# Fitting a minibinder to a bacterial SET domain protein

Our starting design is an 87-residue minibinder that lays a small β-sheet, backed by helices, against a bacterial SET domain-containing protein.

Target sequence: MLVVKTKIKEINGKGIGLIADQEIKKGQPTWVFNSVIDIKVNKKDIPKFAKEFFETYAVDIGKDYVYLNIDNARFKNHSNNPNTKSLGLYKDNIATRDIHVGEEITIDYNEIDVNGVDFNTEN

Starting binder: MDIEKNLKQLEDAVLENIKKQRSESVTFNFSDGTSVKFRFFKGRNPENPLYLTQSKSEDLSEKKLEFFKKLSKKAEELAEKLKKELS

The predicted pose of the binder on its target:
Amino acid sequence: MLVVKTKIKEINGKGIGLIADQEIKKGQPTWVFNSVIDIKVNKKDIPKFAKEFFETYAVDIGKDYVYLNIDNARFKNHSNNPNTKSLGLYKDNIATRDIHVGEEITIDYNEIDVNGVDFNTEN
Amino acid sequence: MDIEKNLKQLEDAVLENIKKQRSESVTFNFSDGTSVKFRFFKGRNPENPLYLTQSKSEDLSEKKLEFFKKLSKKAEELAEKLKKELS
């Protein structure tokens, strides 16, 4: 659940993004897990008509489950130089620097991804 | 190191799995416990349909750094191909 004032806007050349609608200080919580707003969903229970919606907005948290942010947190985009970080799965997101009104709020999606394969190299 | 095998492993894993999921990570582990990683993520907007991030262990040998650079070039080529298919 977002715990700071935000709005959504179309960002030139980037599509829809999450925008700060207040000043946010370095270290301030921007998002806090809430089991009512951030719904955990078993992948087998996703309705056929909702598959594309979940593929777009849901956060993959393992083999059988996703979670969906019901609020505008689902519009948070990836950045290689983000202004927020996750403290872990289901933990707070905090600002890594001051964020001013009108700035896009971003995160590194690598912090929330659990999918992958491993290969051993020879040597 | 057999770079051609690892290039194929990277391509096959990415092309197989990114269609089914929002993201796919491919990790190559060296025998000394160091690694290199490539992560592909679908964006939430058609204007930016895919992101690629790359990471490696600190203090890789020159030989492992060259291995990482070759895989990175392949990963970038795959990302451009996928962006066209997803847009």
């Amino acid at each position: 659940m977002l715990v700071v004032k935000t709005k959504i806007k179309e960002i030139n050349g980037k599509g829809i993004g999450l925008i700060a609608d207040q000043e946010i200080k370095k270290g301030q919580p921007t998002w806090v897990f809430n089991s009512v707003i951030d719904i955990k969903v078993n992948k087998k229970d996703i309705p056929k008509f909702a598959k594309e919606f979940f593929e777009t907005y849901a956060v993959d948290i393992g083999k059988d489950y996703v979670y969906l942010n019901i609020d505008n947190a689902r519009f948070k985009n990836h950045s290689n130089n983000p202004n927020t970080k996750s403290l872990g799965l289901y933990k707070d997101n905090i600002a890594t620097r001051d964020i001013h009104v009108g700035e896009e709020i971003t995160i590194d999606y690598n912090e929330i991804d659990v999918n992958g394969v491993d290969f051993n190299t020879e040597n | 190191m057999d770079i051609e095998k690892n290039l194929k492993q990277l391509e096959d894993a990415v092309l197989e799995n990114i269609k089914k999921q929002r993201s796919e990570s491919v990790t190559f582990n060296f025998s000394d416990g160091t690694s290199v990683k490539f992560r592909f993520f679908k964006g939430r907007n058609p204007e930016n349909p895919l992101y690629l991030t790359q990471s490696k262990s600190e203090d890789l040998s020159e030989k492992k750094l060259e291995f990482f650079k070759k895989l990175s070039k392949k990963a970038e080529e795959l990302a451009e191909k996928l962006k066209k298919e997803l847009s």

The binder's first strand pairs with the target's backbone from Asn115 to Thr121. Its second and third strands face the target's His78, Tyr109 and Asn110, and the loop between them reaches toward the target's Gly13, Tyr57 and Arg74.

Nothing here is measured: the structures are computed, and each sequence change is judged by how a prediction rates the interface. Every step makes replacements in the baseline, the best binder so far, and is compared with it.

## The second strand and the loop beyond it

Q: What do R39K and F41V do together?

A: The pair is predicted to be beneficial and enters the baseline. Lys39 rests against the target's Asn110, as the arginine did. Phe41 lay against the target's Tyr109 and Asn110, whereas Val41 meets His78 and Tyr109. Valine suits a strand, and its smaller size may let the sheet settle differently, but this step cannot divide the credit.

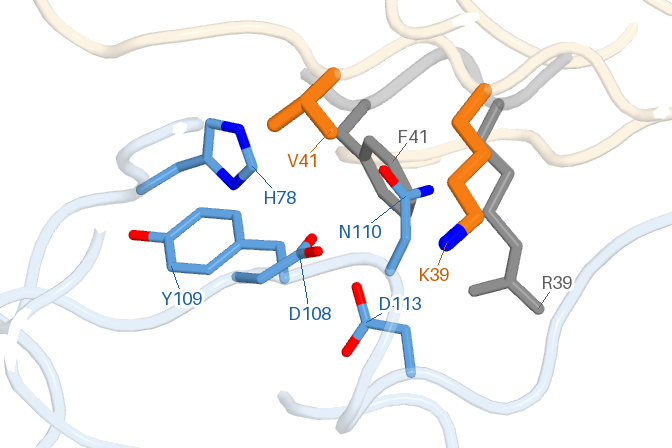
R39K and F41V near the target's His78, Tyr109 and Asn110, with old side chains gray, new ones orange and target residues blue. The close-ups each come from a single predicted structure, whose polar contacts are dashed; only those that persist from model to model count as bonds in the text.

Q: How does G43Q fare in the loop?

A: It ranks far lower, and the binder can no longer be placed with confidence. Gly43 has no consistent target contact to lose. Perhaps the loop needs backbone angles that glycine adopts most easily.

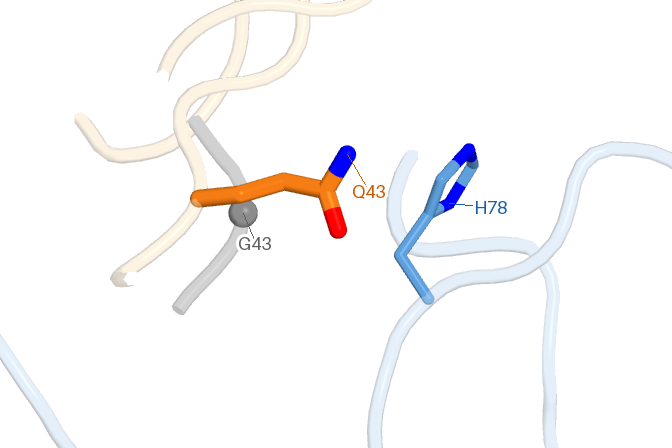
G43Q near the target's His78.

## Around the target's Phe119 and Gly13

Q: What happens with F28V and E47G?

A: Together they are predicted to be strongly deleterious, leaving no reliable pose. The binder's Phe28 lies against the target's Phe119, while Glu47 only brushes the target's Gly13. Lost aromatic packing or a looser loop could be responsible.

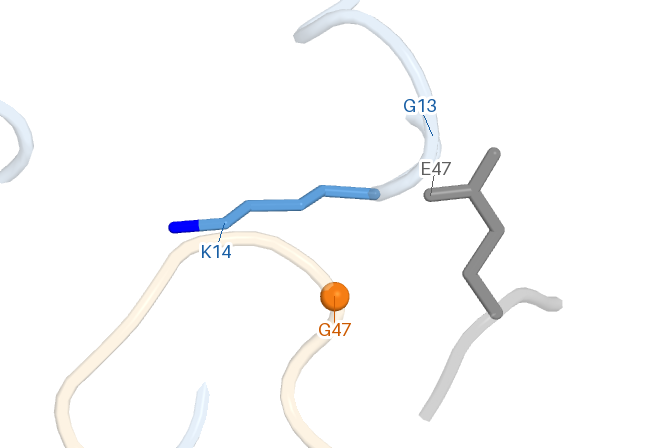
E47G, laid onto the earlier pose, beside the target's Gly13 and Lys14.

Q: And Q9V, in the first helix?

A: This replacement ranks much lower. Gln9 leans on the target's Phe119, and with valine the docking becomes uncertain. Valine is shorter and less comfortable in a helix, and either property could matter.

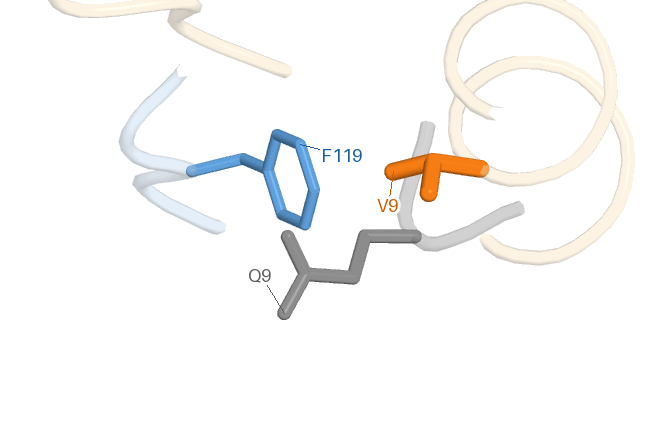
Q9V beside the target's Phe119.

Q: What does E47G do alone?

A: The prediction is strongly deleterious, with no convincing complex. This replacement could therefore account for the earlier pair's result, leaving the effect of F28V unknown. Glu47's faint contact with the target's Gly13 explains little, so added loop flexibility is a possible cause.

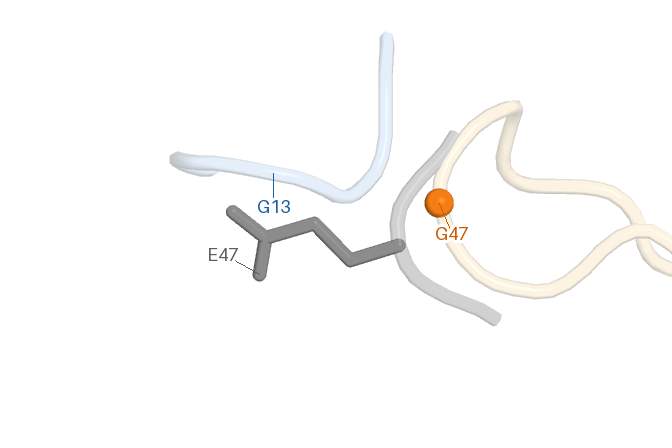
E47G, laid onto the earlier pose, beside the target's Gly13.

## The sheet and its loops

Q: How does F40L affect the design?

A: It ranks far below the baseline and yields no dependable pose. Phe40 hardly reaches the target's Asn110. Strand side chains alternate between faces, so this ring may point inward and support the binder's own core.

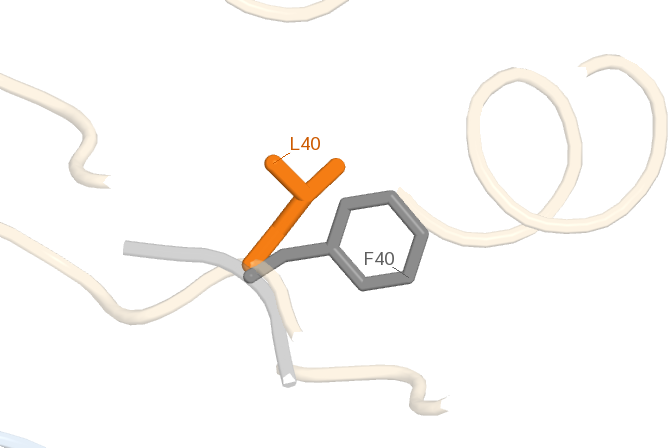
F40L, with no target residue close enough to draw.

Q: What about D32P with F40K?

A: The combination is predicted to be highly deleterious, and the binder's placement is unresolved. Asp32 and Phe40 only graze the target, at Asn123 and Asn110 respectively. Proline could strain its loop, or lysine could put a charge in the core.

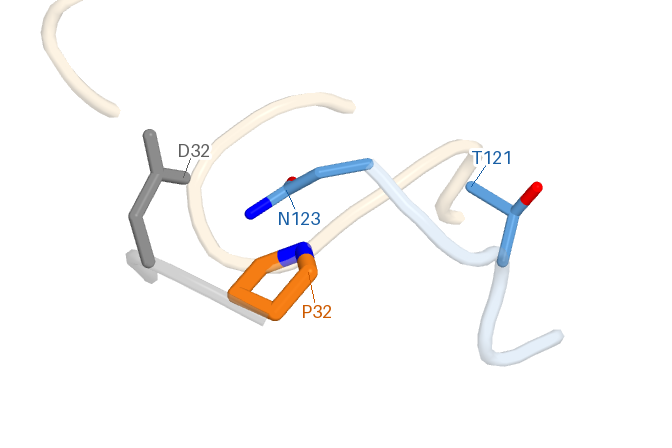
D32P, laid onto the earlier pose, near the target's Thr121 and Asn123.

Q: What follows from N45Y?

A: A much lower ranking, without a trustworthy pose. The binder's Asn45 sits against the target's Lys14, where a large aromatic ring may have too little room.

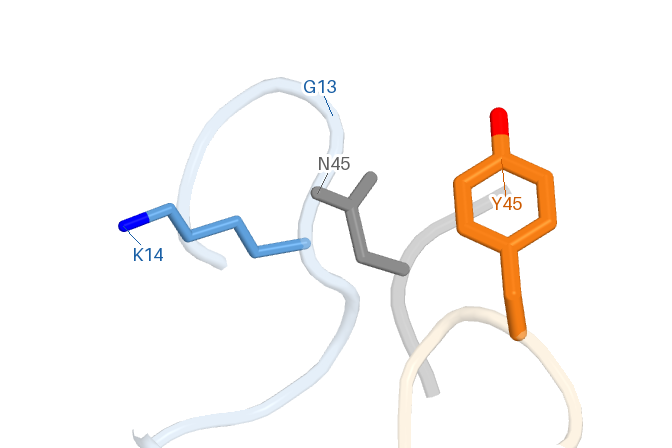
N45Y, laid onto the earlier pose, beside the target's Gly13 and Lys14.

Q: How do A13F and R44A fare?

A: They are predicted to be strongly deleterious, with no clear docking. Ala13 lightly touches the target's Val117 and Phe119. Arg44 hydrogen-bonds to the target's backbone at Thr56, Arg74 and Lys76, bonds to Asn77 and Tyr109, and lies against Tyr57. Alanine cannot supply that network, though crowding by Phe13 may also contribute.

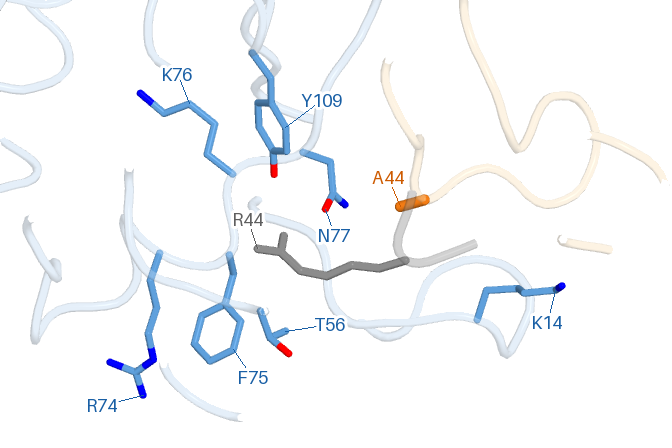
R44A among the target's Thr56, Arg74, Lys76, Asn77 and Tyr109.

Q: What if the only replacement is R44Y?

A: The design ranks far lower and loses its well-defined pose. Tyrosine offers bulk and a hydroxyl, but the pocket formed by the target's Thr56, Arg74 and Lys76 probably needs arginine's reach and its fan of hydrogen-bond donors.

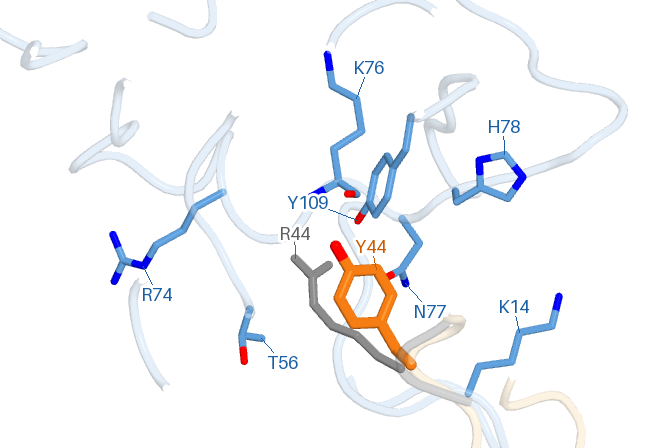
R44Y, laid onto the earlier pose, among the target's Thr56, Arg74, Lys76 and Tyr109.

## The first helix and the amino terminus

Q: What does Q9I do?

A: It is predicted to be strongly deleterious, and no credible pose emerges. Isoleucine and valine both branch close to the backbone and lack glutamine's amide. Hydrophobicity alone, it seems, is not enough beside the target's Phe119.

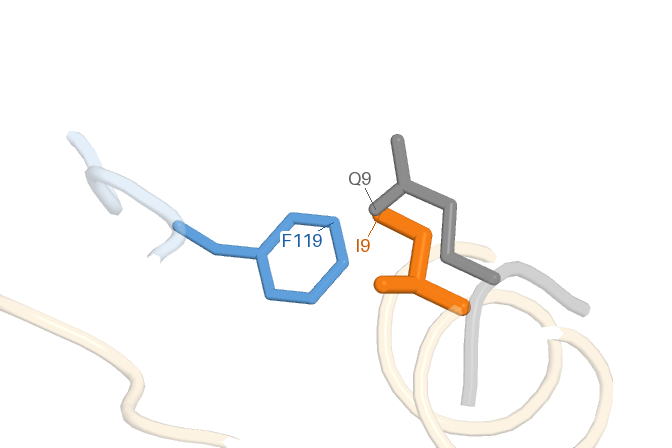
Q9I beside the target's Phe119.

Q: And M1K, at the start of the chain?

A: It ranks lower. Met1 skims the target's Thr121, Glu122 and Asn123, while Lys1 skims only Asn123. A hydrogen bond from the binder's Gln21 to the target's Asn115 also disappears, but these small changes offer no clear explanation.

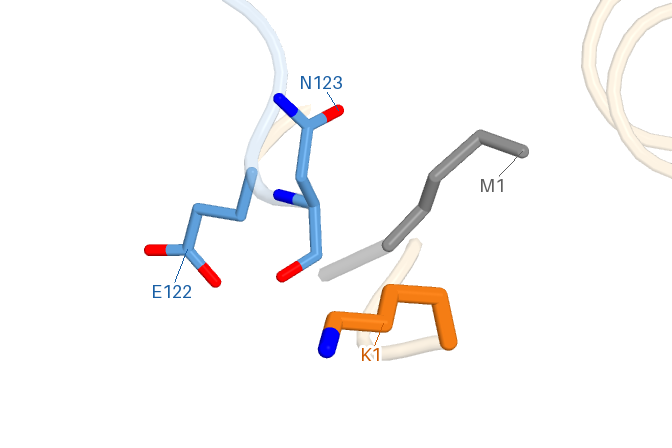
M1K near the target's Glu122 and Asn123, with the old binder laid onto the new pose.

## Across the face of the sheet

Q: How does T53S fare in the third strand?

A: The replacement is predicted to be beneficial and is kept. Thr53 hydrogen-bonded to the target's Asn80, which Ser53 scarcely contacts, and Gln21 loses its bond to the target's Asn115. In exchange, Lys39 forms a salt bridge with the target's Asp108, Glu24's backbone bonds to the target's Asn110, and Phe30 meets the target's Asn123. Dropping a methyl group may let the whole sheet adjust.

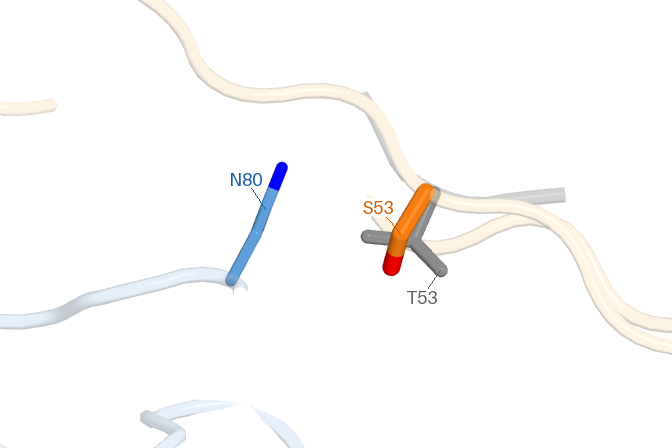
T53S beside the target's Asn80.

Q: What comes of E24V in the first strand?

A: It ranks higher and joins the baseline. The backbone bond from Glu24 to the target's Asn110 gives way to light valine contacts with Asn110, Asn115 and Val117. Ala13 now nestles against the target's Val117 and Phe119, and Ser23 bonds to the target's Asn115. Some contacts go, including the bond from Thr27 to the target's Asp118. Valine's preference for strands may steady the paired edge.

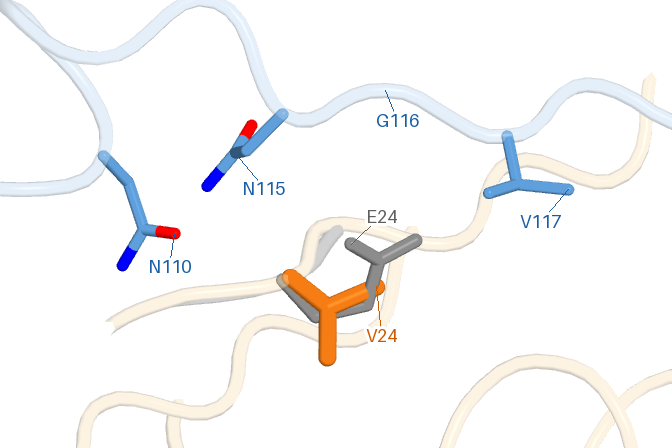
E24V near the target's Asn110, Asn115 and Val117.

Q: What does K39R do, restoring the original residue?

A: The reversal is predicted to be deleterious. Both side chains rest on the target's Asn110, but a backbone bond between the binder's Ser31 and the target's Asn123 is lost. Lysine is preferred in this background, although the local contacts do not show why.

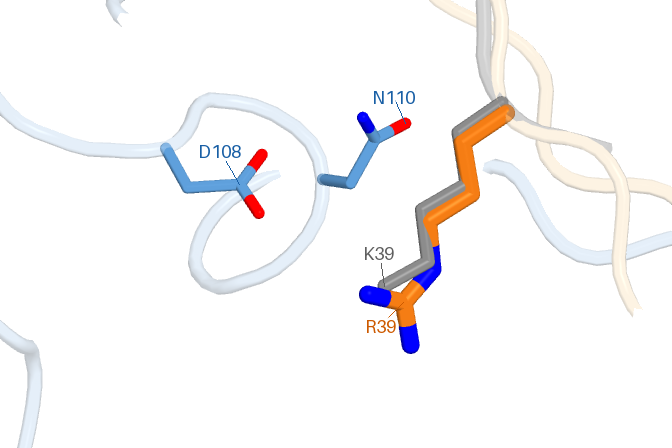
K39R beside the target's Asp108 and Asn110.

Q: How does F28L compare?

A: It ranks below the baseline. Phe28 packs against the target's Phe119 and Thr121, while leucine makes only glancing contact with them. The broader aromatic ring probably fills this patch better.

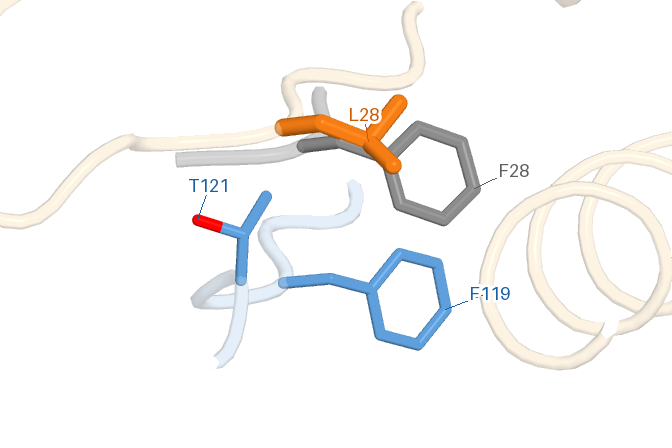
F28L beside the target's Phe119 and Thr121.

## The long loop and the strand leading into it

Q: What happens with R44W and E47S?

A: The pair is predicted to be highly deleterious, leaving the pose in doubt. Arg44 here bonds to the target's backbone from Arg74 to Lys76, and Glu47 rests on the target's Gly13. Tryptophan is unlikely to reproduce those bonds, but both positions have proved sensitive, so neither takes sole blame.

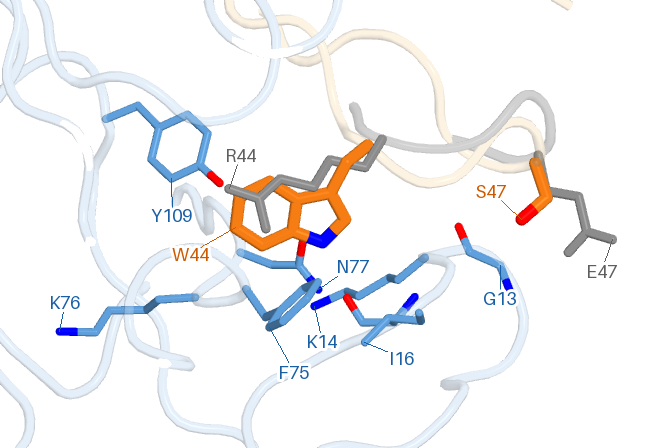
R44W and E47S, laid onto the earlier pose, near the target's Gly13, Lys76 and Tyr109.

Q: And N45S?

A: This one ranks higher and becomes the baseline. Asn45 lay against the target's Gly13 and Lys14. Serine keeps the Lys14 contact and adds a hydrogen bond to Gly13's backbone. Taken with the tyrosine result, this suggests a tight spot suited to a small polar group.

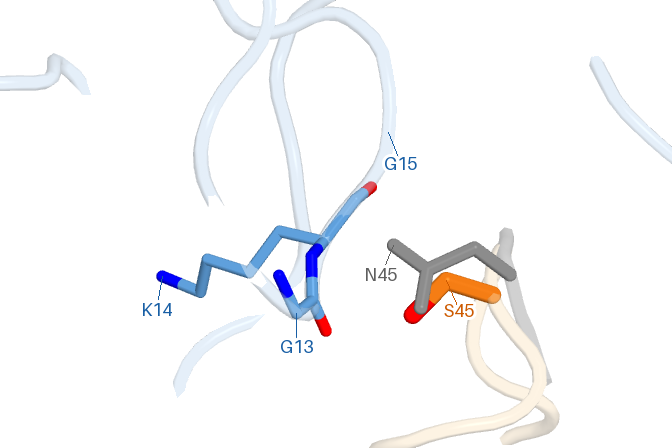
N45S beside the target's Gly13, Lys14 and Gly15.

Q: What does F40Y do?

A: It is predicted to be strongly deleterious, with no secure placement. Phe40's marginal contact with the target's Asn110 cannot explain that. A snug, nonpolar site within the binder would fit the results for leucine, lysine and tyrosine alike.

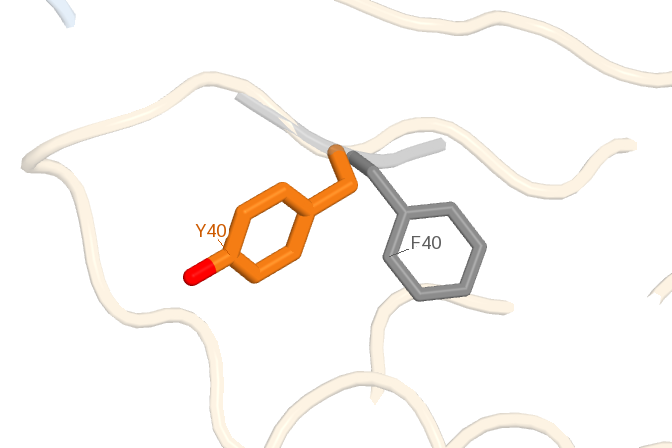
F40Y, laid onto the earlier pose, with no target residue close enough to draw.

## What this target wants

The best design carries E24V, R39K, F41V, N45S and T53S. It ranks far higher than the start, and its interface is predicted with confidence.

Final binder: MDIEKNLKQLEDAVLENIKKQRSVSVTFNFSDGTSVKFKFVKGRSPENPLYLSQSKSEDLSEKKLEFFKKLSKKAEELAEKLKKELS

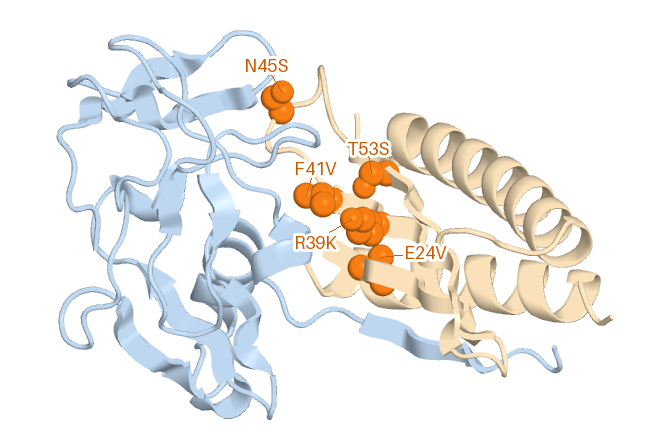
The final complex, with the target pale blue, the binder pale orange and side chains that differ from the start as orange spheres.

The predictions favor a binder strand, Ser25 to Asn29, paired with the target's backbone from Asn115 to Thr121, with valine just before it at position 24. The target's Phe119 is best covered by aromatic Phe28 and by Gln9, with Ala13 alongside.

In the loop, they favor Arg44 reaching toward the target's Arg74, Asn77 and Tyr109, and a small polar Ser45 bonding to the target's Gly13. On the sheet, they favor Lys39 by the target's Asp108, compact Ser53, and Val41 against the target's His78 and Tyr109, though Val41 is never tested alone.

They argue against aromatic rings at binder positions 44 and 45, valine or isoleucine at 9, leucine at 28 and lysine at 1. Phe40, Gly43 and Glu47 are also best retained: despite modest contact with the target, or none, they may hold the binder in the shape this interface needs.